# Side-chain swaps in a minibinder against an NAD(P)-binding domain-containing protein

The target was an NAD(P)-binding domain-containing protein.

Target sequence: MNVAVLGASGRAGSEIVKELAARGHHVRAIARKPDAIPKADSIQPIGGDASDPEALAALIRGSDAVISALHFDVPAETLLTALKESGVNRLLVTGGAASLEVAPGKRLFDSPDFPAAWREPAAGGIAFLEVLRGESLIDWTFFSPAALIFEGPRTGTFRIGGDQLVVDEAGDSKISFADYAIAMADELEQHRHSRSRFTAAY

Starting binder: MSELEKLFLELMEEVKDMPREEAMREFRKFMNSEELARKIIREEGGPDTPESIAEYFKKNKRIAEALYNFFQNWLDIRDR

In silico complex, binder last:
């Protein structure tokens, strides 16, 4: 597939770009600083700014799908507008974990113990997902990581969840960026979560 | 504003100009500090006992994970 990856030099984005290229996809790797993007013959590094929907639409036009690994300071409306103007219908997003439920009706975000410094940026990811849930034209997927995402090995072994936080027997919810990238590439290829959110953890 | 929040904001200010690796070392020290846990427990009216400290770290596991991801994202934006 021809795939545009936004935020391609970031921790999640770089692993996603590497995984897609290893699978034989052609990647438009878009970042403000393209020199930091992984190098391969199937990776086209492109310098760009995702804050303007018209400029972004020009960067992604002709792609089969867009994967956004941007932080939530770029709002969902910006991405959705750019996809609609470009004619690209498929959007996958590196999501936030704050809206994942830890019990029925109780989100990680709803805990009163979290500092306000965390709550404001976490609210960005929650707001992003709410905008996606109102979207009827773009075929979106919001991929929330585990509670902890970290730099670690590529194992290929993890569990998939929906709206509930995935927790192991020790009470841990974690996944490496490398395995997160596998799950993202799997979703790109298998399209199991049309207009929905999913998560992954060990 | 909770005591944890006040101390975490102070940490962010202290490390804002540090290299990423050094800032992450200070964050790990902060999140694992027994002395800091005792200060938070006392400020919230709890007993200063080994059992209270152990329970604090168990109770705050999800908070620690969320703060780790937040702190990493904050550094990503800073270094962008």
């Amino acid at each position: 597939m021809n795939v545009a990856v936004l935020g391609a030099s970031g921790r999640a984005g770089s692993e996603i770009v590497k995984e897609l290229a290893a699978r034989g996809h052609h990647v438009r790797a878009i970042a403000r600083k393209p020199d930091a993007i992984p190098k391969a013959d199937s990776i086209q590094p492109i310098g760009g700014d995702a804050s303007d929907p018209e400029a972004l639409a020009a960067l992604i036009r002709g792609s089969d799908a867009v994967i956004s690994a941007l932080h939530f300071d770029v709002p969902a409306e910006t991405l959705l507008t750019a996809l609609k103007e470009s004619g690209v219908n498929r959007l996958l997003v590196t999501g936030g974990a704050a809206s994942l439920e830890v019990a029925p009706g109780k989100r990680l975000f709803d805990s009163p113990d979290f500092p306000a410094a965390w709550r404001e940026p976490a609210a960005g990811g929650i707001a992003f997902l709410e905008v996606l849930r109102g979207e009827s034209l773009i075929d979106w997927t919001f991929f929330s990581p585990a509670a902890l995402i970290f730099e670690g090995p590529r194992t290929g072994t993890f569990r998939i969840g929906g709206d509930q936080l995935v927790v192991d027997e020790a009470g841990d919810s974690k996944i490496s960026f490398a395995d997160y990238a596998i799950a993202m590439a799997d979703e790109l290829e298998q399209h199991r979560h049309s207009r929905s959110r999913f998560t992954a953890a060990y | 504003m909770s005591e944890l929040e006040k101390l975490f904001l102070e940490l962010m200010e202290e490390v804002k100009d540090m290299p990423r690796e050094e800032a992450m070392r200070e964050f790990r020290k902060f999140m694992n500090s027994e002395e800091l846990a005792r200060k938070i427990i006392r400020e919230e009216g709890g007993p200063d006992t080994p059992e209270s400290i152990a329970e604090y770290f168990k109770k705050n596991k999800r908070i620690a994970e969320a703060l780790y991801n937040f702190f990493q994202n904050w550094l990503d934006i800073r270094d962008r």

All structures and binding effects here were model predictions, and experiments might show something different.

## Round 1: Q72→E

Q72→E ranked worse than the starting design. On binder helix 4, Q72 had packed against target R11. Glutamate could in principle pair with that arginine, but the variant had no reliable pose, so the contacts left the drop unexplained.

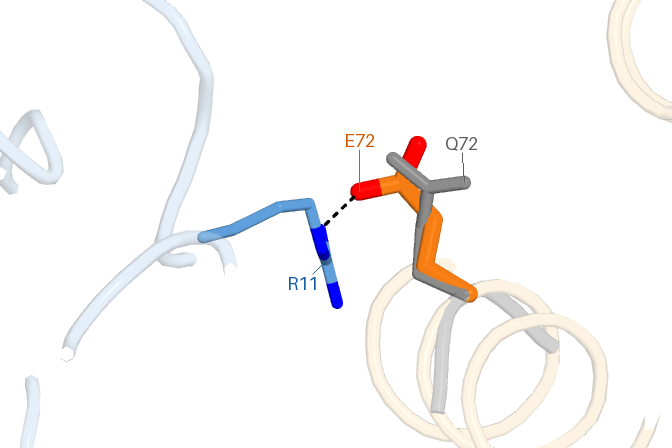
Q72→E beside target R11, with the old side chain gray, the new one orange and target residues blue. These views use one predicted model apiece and draw its polar contacts as dashes; the text counts only contacts that most of the models share.

## Round 2: E5→P/D76→F

E5→P/D76→F ranked far worse. On binder helix 1, E5 had touched target P115 and A116, hydrogen-bonding to the A116 backbone, while D76 on helix 4 had formed a salt bridge with target R11. The variant could not be placed confidently. Either a helix-disrupting proline or the lost charge could have been responsible.

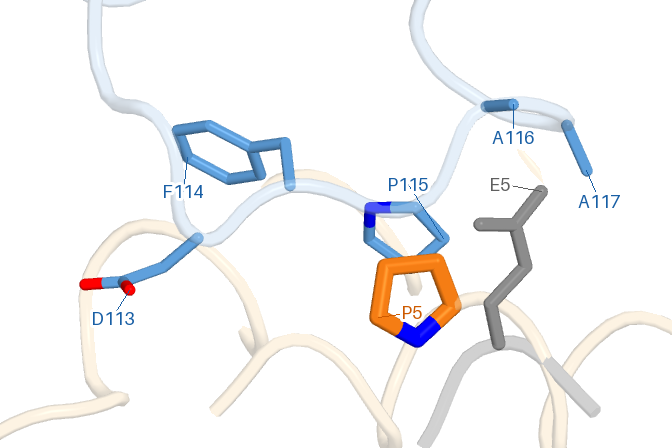
E5→P, overlaid on the earlier pose, near target residues D113 to A117.

## Round 3: L4→P/K61→I

With L4→P/K61→I, the design ranked far worse. Binder L4, on helix 1, had made no lasting target contact, whereas K61 on helix 4 had paired with target D172. Proline may have disturbed its helix, and isoleucine cannot form a salt bridge, but the pose was uncertain and the effects inseparable.

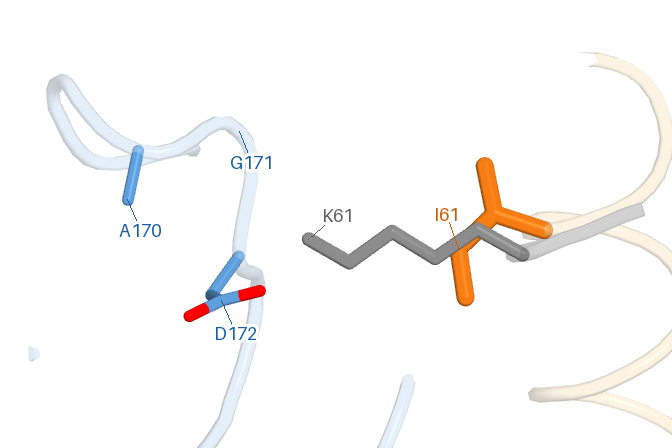
K61→I, overlaid on the earlier pose, near target A170, G171 and D172.

## Round 4: N69→Y

The swap N69→Y ranked far worse. On binder helix 4, N69 had hydrogen-bonded to the backbone of target A147 and rested against L148. No dependable pose emerged with tyrosine, whose ring was probably too large for a site where a short amide had reached the target's main chain.

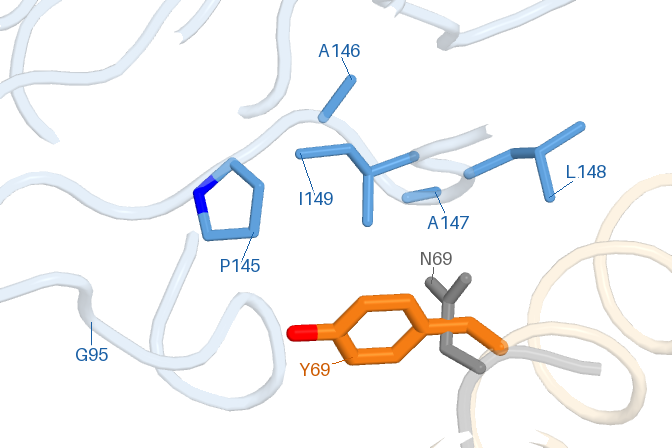
N69→Y among target G95 and residues P145 to I149.

## Round 5: R62→M

R62→M ranked worse. Binder R62, on helix 4, had lain against target L108 and L165 and hydrogen-bonded to the G171 backbone. Methionine offers a long nonpolar chain but cannot donate that bond, a plausible cost, although the variant's placement was uncertain.

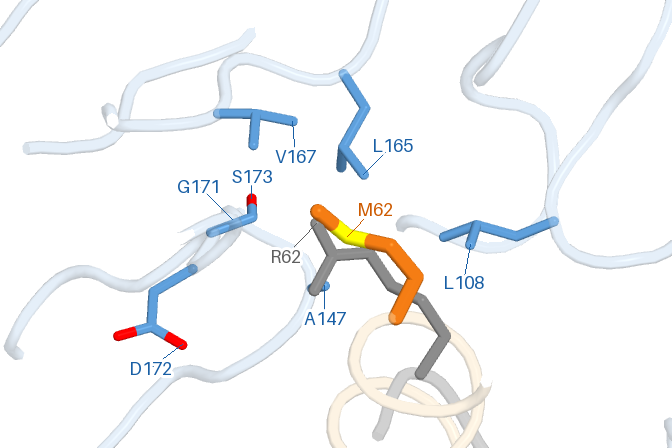
R62→M with nearby target residues, including L108, L165 and G171.

## Round 6: A66→M/D76→L

Together, A66→M/D76→L ranked far worse. On binder helix 4, A66 had sat against target F114 and W118, and D76 had paired with target R11. Leucine removed the charge needed for that pairing. With two changes and no trustworthy pose, methionine's fit against the aromatic rings remained unknown.

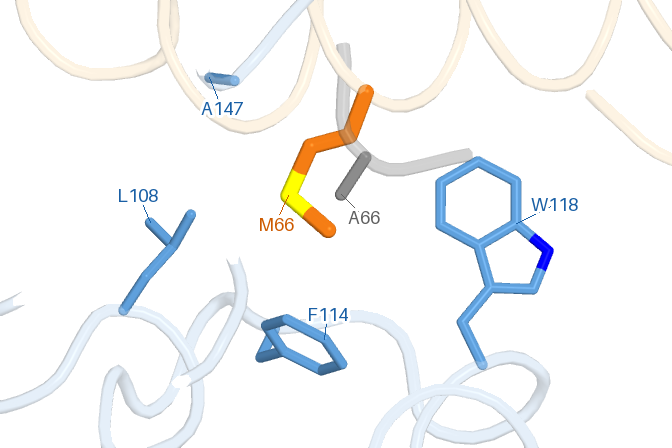
A66→M near target L108, F114, W118 and A147.

## Round 7: D76→S

On its own, D76→S ranked far worse. Binder D76 had touched target H71 as well as forming its salt bridge with R11, and the serine variant found no convincing pose. Since serine is small and polar, the missing negative charge seemed a likelier cause than crowding.

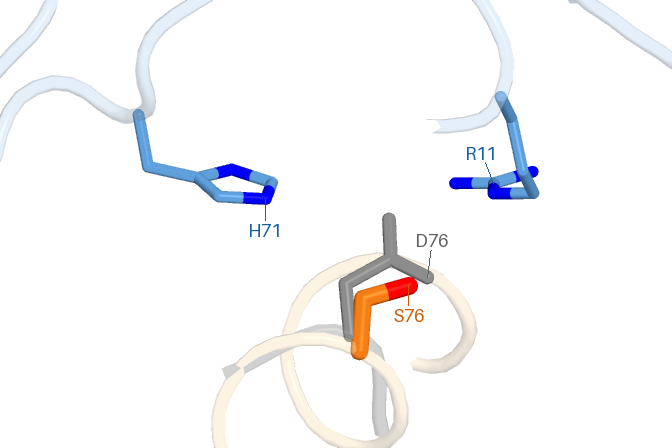
D76→S, overlaid on the earlier pose, beside target R11 and H71.

## Round 8: K58→E

The charge reversal K58→E ranked worse. Binder K58, on helix 4, had no persistent contact with the target, and the variant could not be positioned reliably. No direct contact accounted for the result.

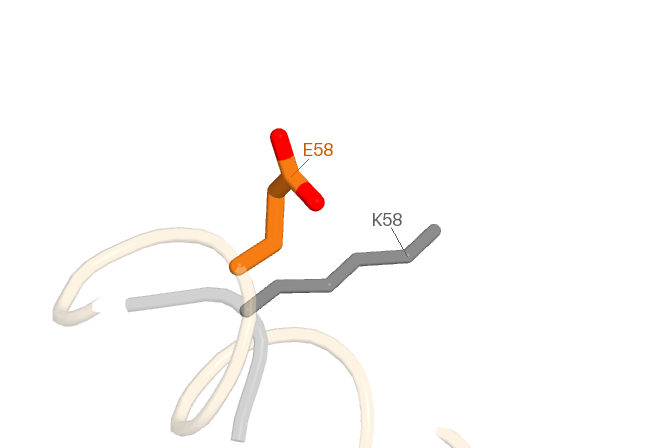
K58→E, with no target residue near enough to draw.

## Round 9: A66→L

A66→L ranked better and became the best design so far. Alanine had touched target F114 and W118, while leucine packed against F114 and P115. The larger nonpolar side chain probably filled this hydrophobic patch more fully. Elsewhere, binder K61 gained packing against target G171 and D172, and binder E65 gained a hydrogen bond to the target S173 backbone. Binder N73 lost contact with target H71.

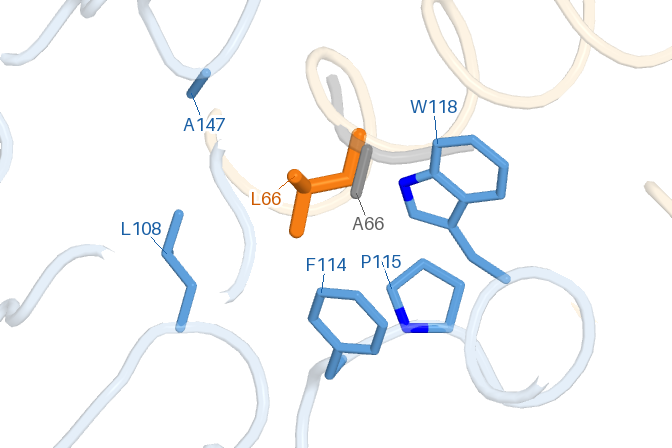
A66→L among target L108, F114, P115, W118 and A147.

## Round 10: M1→F/E65→L

Added to the L66 design, M1→F/E65→L ranked far worse. M1, at the binder's tip, had only grazed target A116. E65 on helix 4 had packed against target A147 and L148 and bonded to the S173 backbone. Leucine's side chain cannot make that bond, but the pose was unresolved and neither swap could be singled out here.

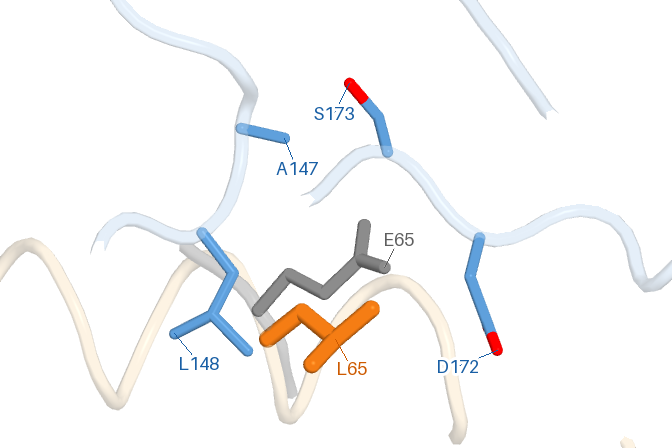
E65→L near target A147, L148, D172 and S173.

## Round 11: R20→D/D76→Y

R20→D/D76→Y ranked far worse. R20, on binder helix 2, had sat near the likewise positive target R11, so aspartate might have eased repulsion. However, tyrosine removed the binder carboxylate that had paired with R11. No reliable pose emerged, but the drop matched every other variant lacking D76.

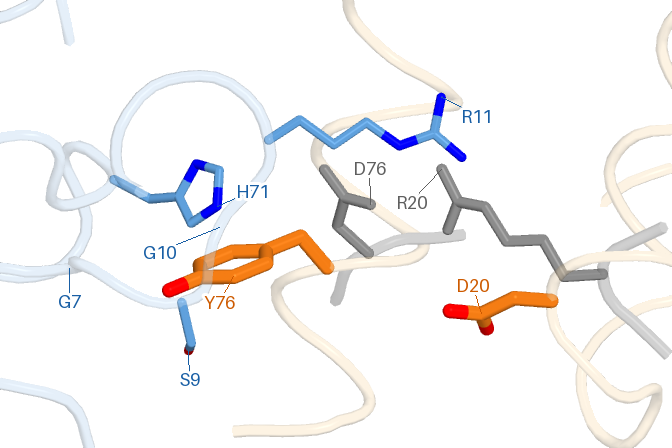
R20→D and D76→Y near target G7, S9, G10, R11 and H71.

## Round 12: E65→L

E65→L alone ranked far worse, showing that this swap did not need M1→F to do harm. It removed a negative charge near target D172, but also the group that bonded to target S173. The pose was uncertain, though the result suggested that this site preferred a polar side chain.

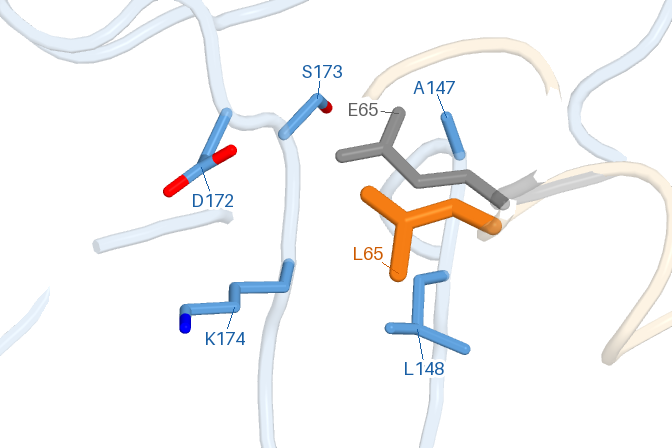
E65→L, overlaid on the earlier pose, near target A147, L148, D172, S173 and K174.

## Round 13: N73→Y

N73→Y ranked better and was carried forward with L66. In the best design so far, N73 on binder helix 4 had packed against target W118. Tyrosine kept that contact and also reached target H71 and P121. Its broad aromatic face probably suited these ring-shaped side chains better than a small amide did.

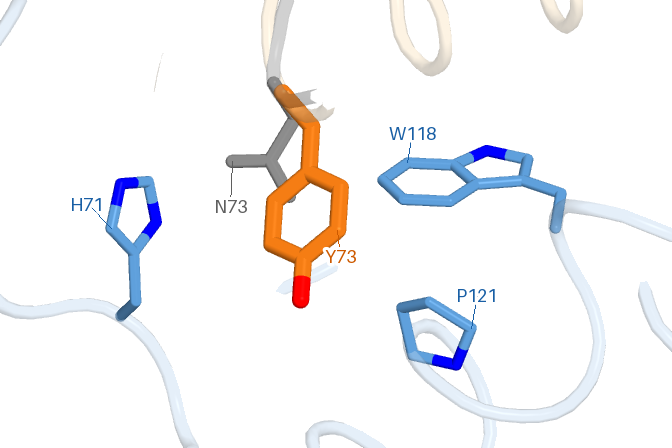
N73→Y beside target H71, W118 and P121.

## Round 14: E65→D/Q72→E

E65→D/Q72→E ranked better, and both swaps joined L66 and Y73. The shorter binder D65 stayed against target L148 and near D172, but gave up the contacts with A147 and S173. Binder Q72 had hydrogen-bonded to target R11 and the I149 backbone. E72 exchanged those bonds for a salt bridge with R11 while still packing against it.

Binder R62 gained contact with target D113, and binder L66 gained packing on target A147 and a hydrogen bond from its own backbone to W118. Binder E5 and K61 lost some contacts. The new salt bridge may have helped, but Q72→E alone had ranked worse in the starting design, so any benefit apparently depended on the surrounding swaps.

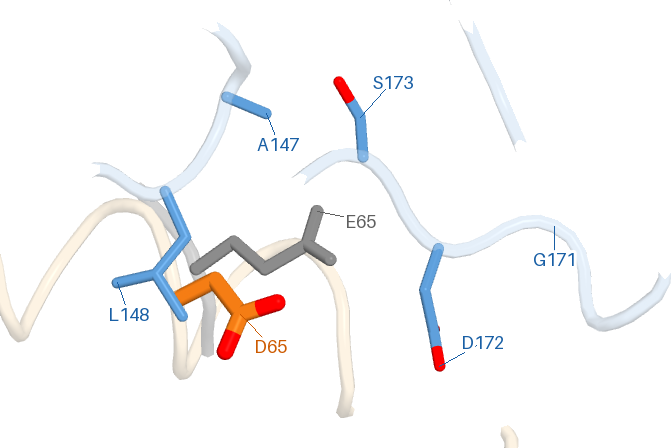
E65→D near target A147, L148, G171, D172 and S173.

## Round 15: E5→Y

E5→Y ranked worse than the best design so far. Binder E5 had hydrogen-bonded to the target A116 backbone. Tyrosine bonded to the A117 backbone instead and packed along P115, A116 and A117. Meanwhile, binder R62 lost target D113 and binder L66 lost target A147, so the added bulk on helix 1 may have shifted helix 4.

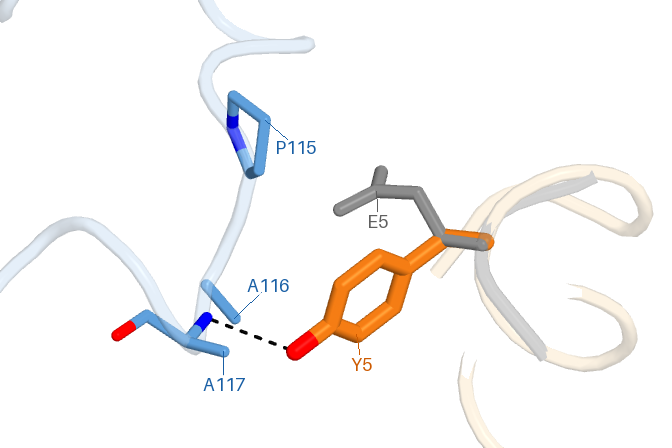
E5→Y beside target P115, A116 and A117.

## Round 16: K61→Q/Y73→F

The pair K61→Q/Y73→F ranked far worse. Binder residue 61 only brushed target D172 before and after, and F73 retained tyrosine's contacts with target H71, W118 and P121. Binder N69 gained a bond to the target A147 backbone, while binder R62 and L66 lost target D113 and A147, respectively. These modest changes did not explain so large a drop, and the lost charge and lost hydroxyl were not tested separately.

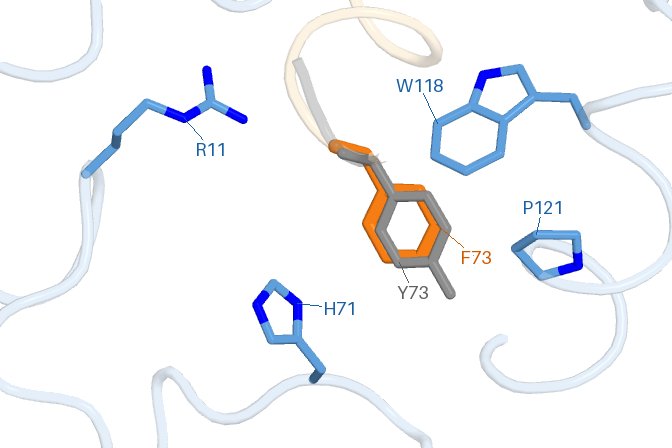
Y73→F near target R11, H71, W118 and P121.

## Round 17: F70→Y

F70→Y ranked about the same and was not kept. On binder helix 4, either ring packed against target A117 and W118, suggesting that the hydroxyl added little. Binder D76 gained contact with target H71 and binder D65 no longer sat close to target D172, without a net benefit.

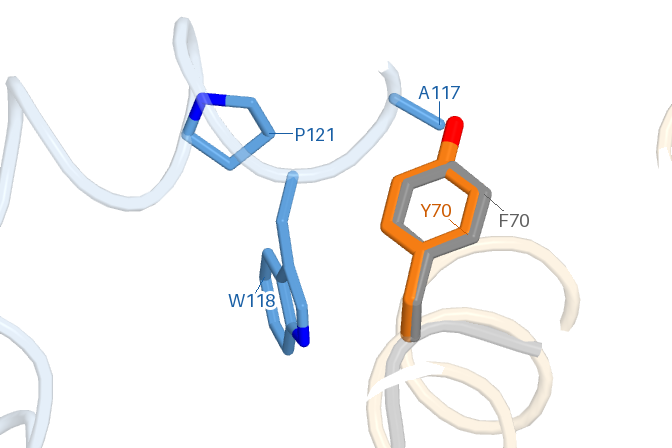
F70→Y beside target A117, W118 and P121.

## Round 18: E10→K

E10→K left the ranking essentially unchanged and was not adopted. Neither side chain on binder helix 1 made lasting contact with the target, which probably explained the tolerance for a reversed charge. Binder D76 again picked up contact with target H71.

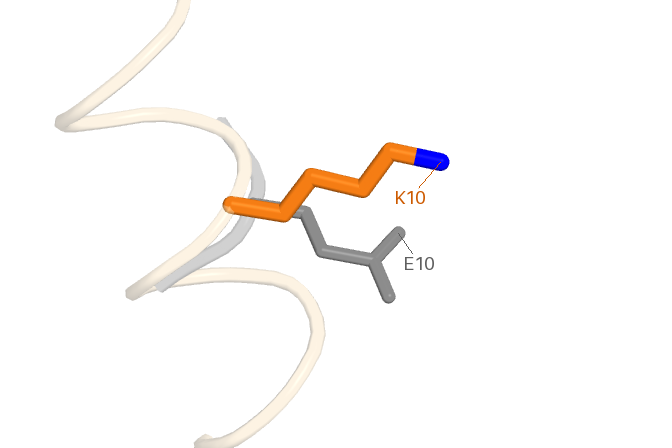
E10→K, with no target residue near enough to draw.

## The final design

The best design overall carried E65→D/A66→L/Q72→E/N73→Y. It ranked far better than the start, with a confidently predicted interface.

Final binder: MSELEKLFLELMEEVKDMPREEAMREFRKFMNSEELARKIIREEGGPDTPESIAEYFKKNKRIADLLYNFFEYWLDIRDR

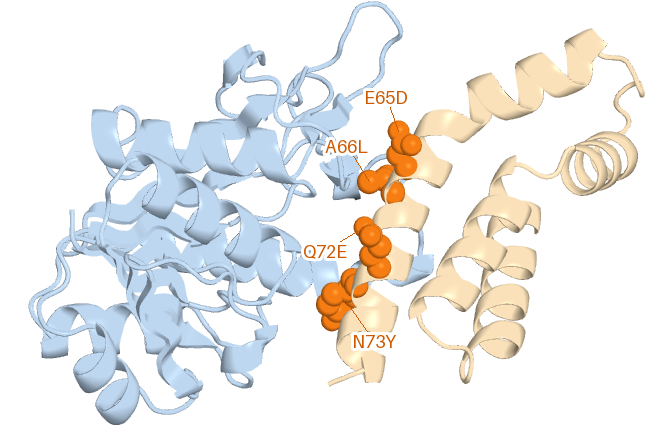
The final complex, with the target pale blue, the binder pale orange and the changed side chains as orange spheres.

## What the predictions favored

Binder helix 4 carried most of the interface. The predictions favored leucine at 66 against target F114 and P115, and tyrosine at 73 against target H71, W118 and P121. Either phenylalanine or tyrosine served at binder position 70.

Around this hydrophobic center, they favored polar and charged binder residues: aspartate at 76 to pair with target R11, and arginine at 62 and asparagine at 69 to hydrogen-bond to the target backbone. Aspartate at 65 and glutamate at 72 were favored as a pair, with L66 and Y73 already present.

The binder swaps to avoid were any tested replacement of D76, along with N69→Y, E65→L and, less severely, R62→M, K58→E and E5→Y. Prolines in helix 1, replacements of K61 and Y73→F appeared only in pairs that ranked far worse, so their individual costs remained unknown.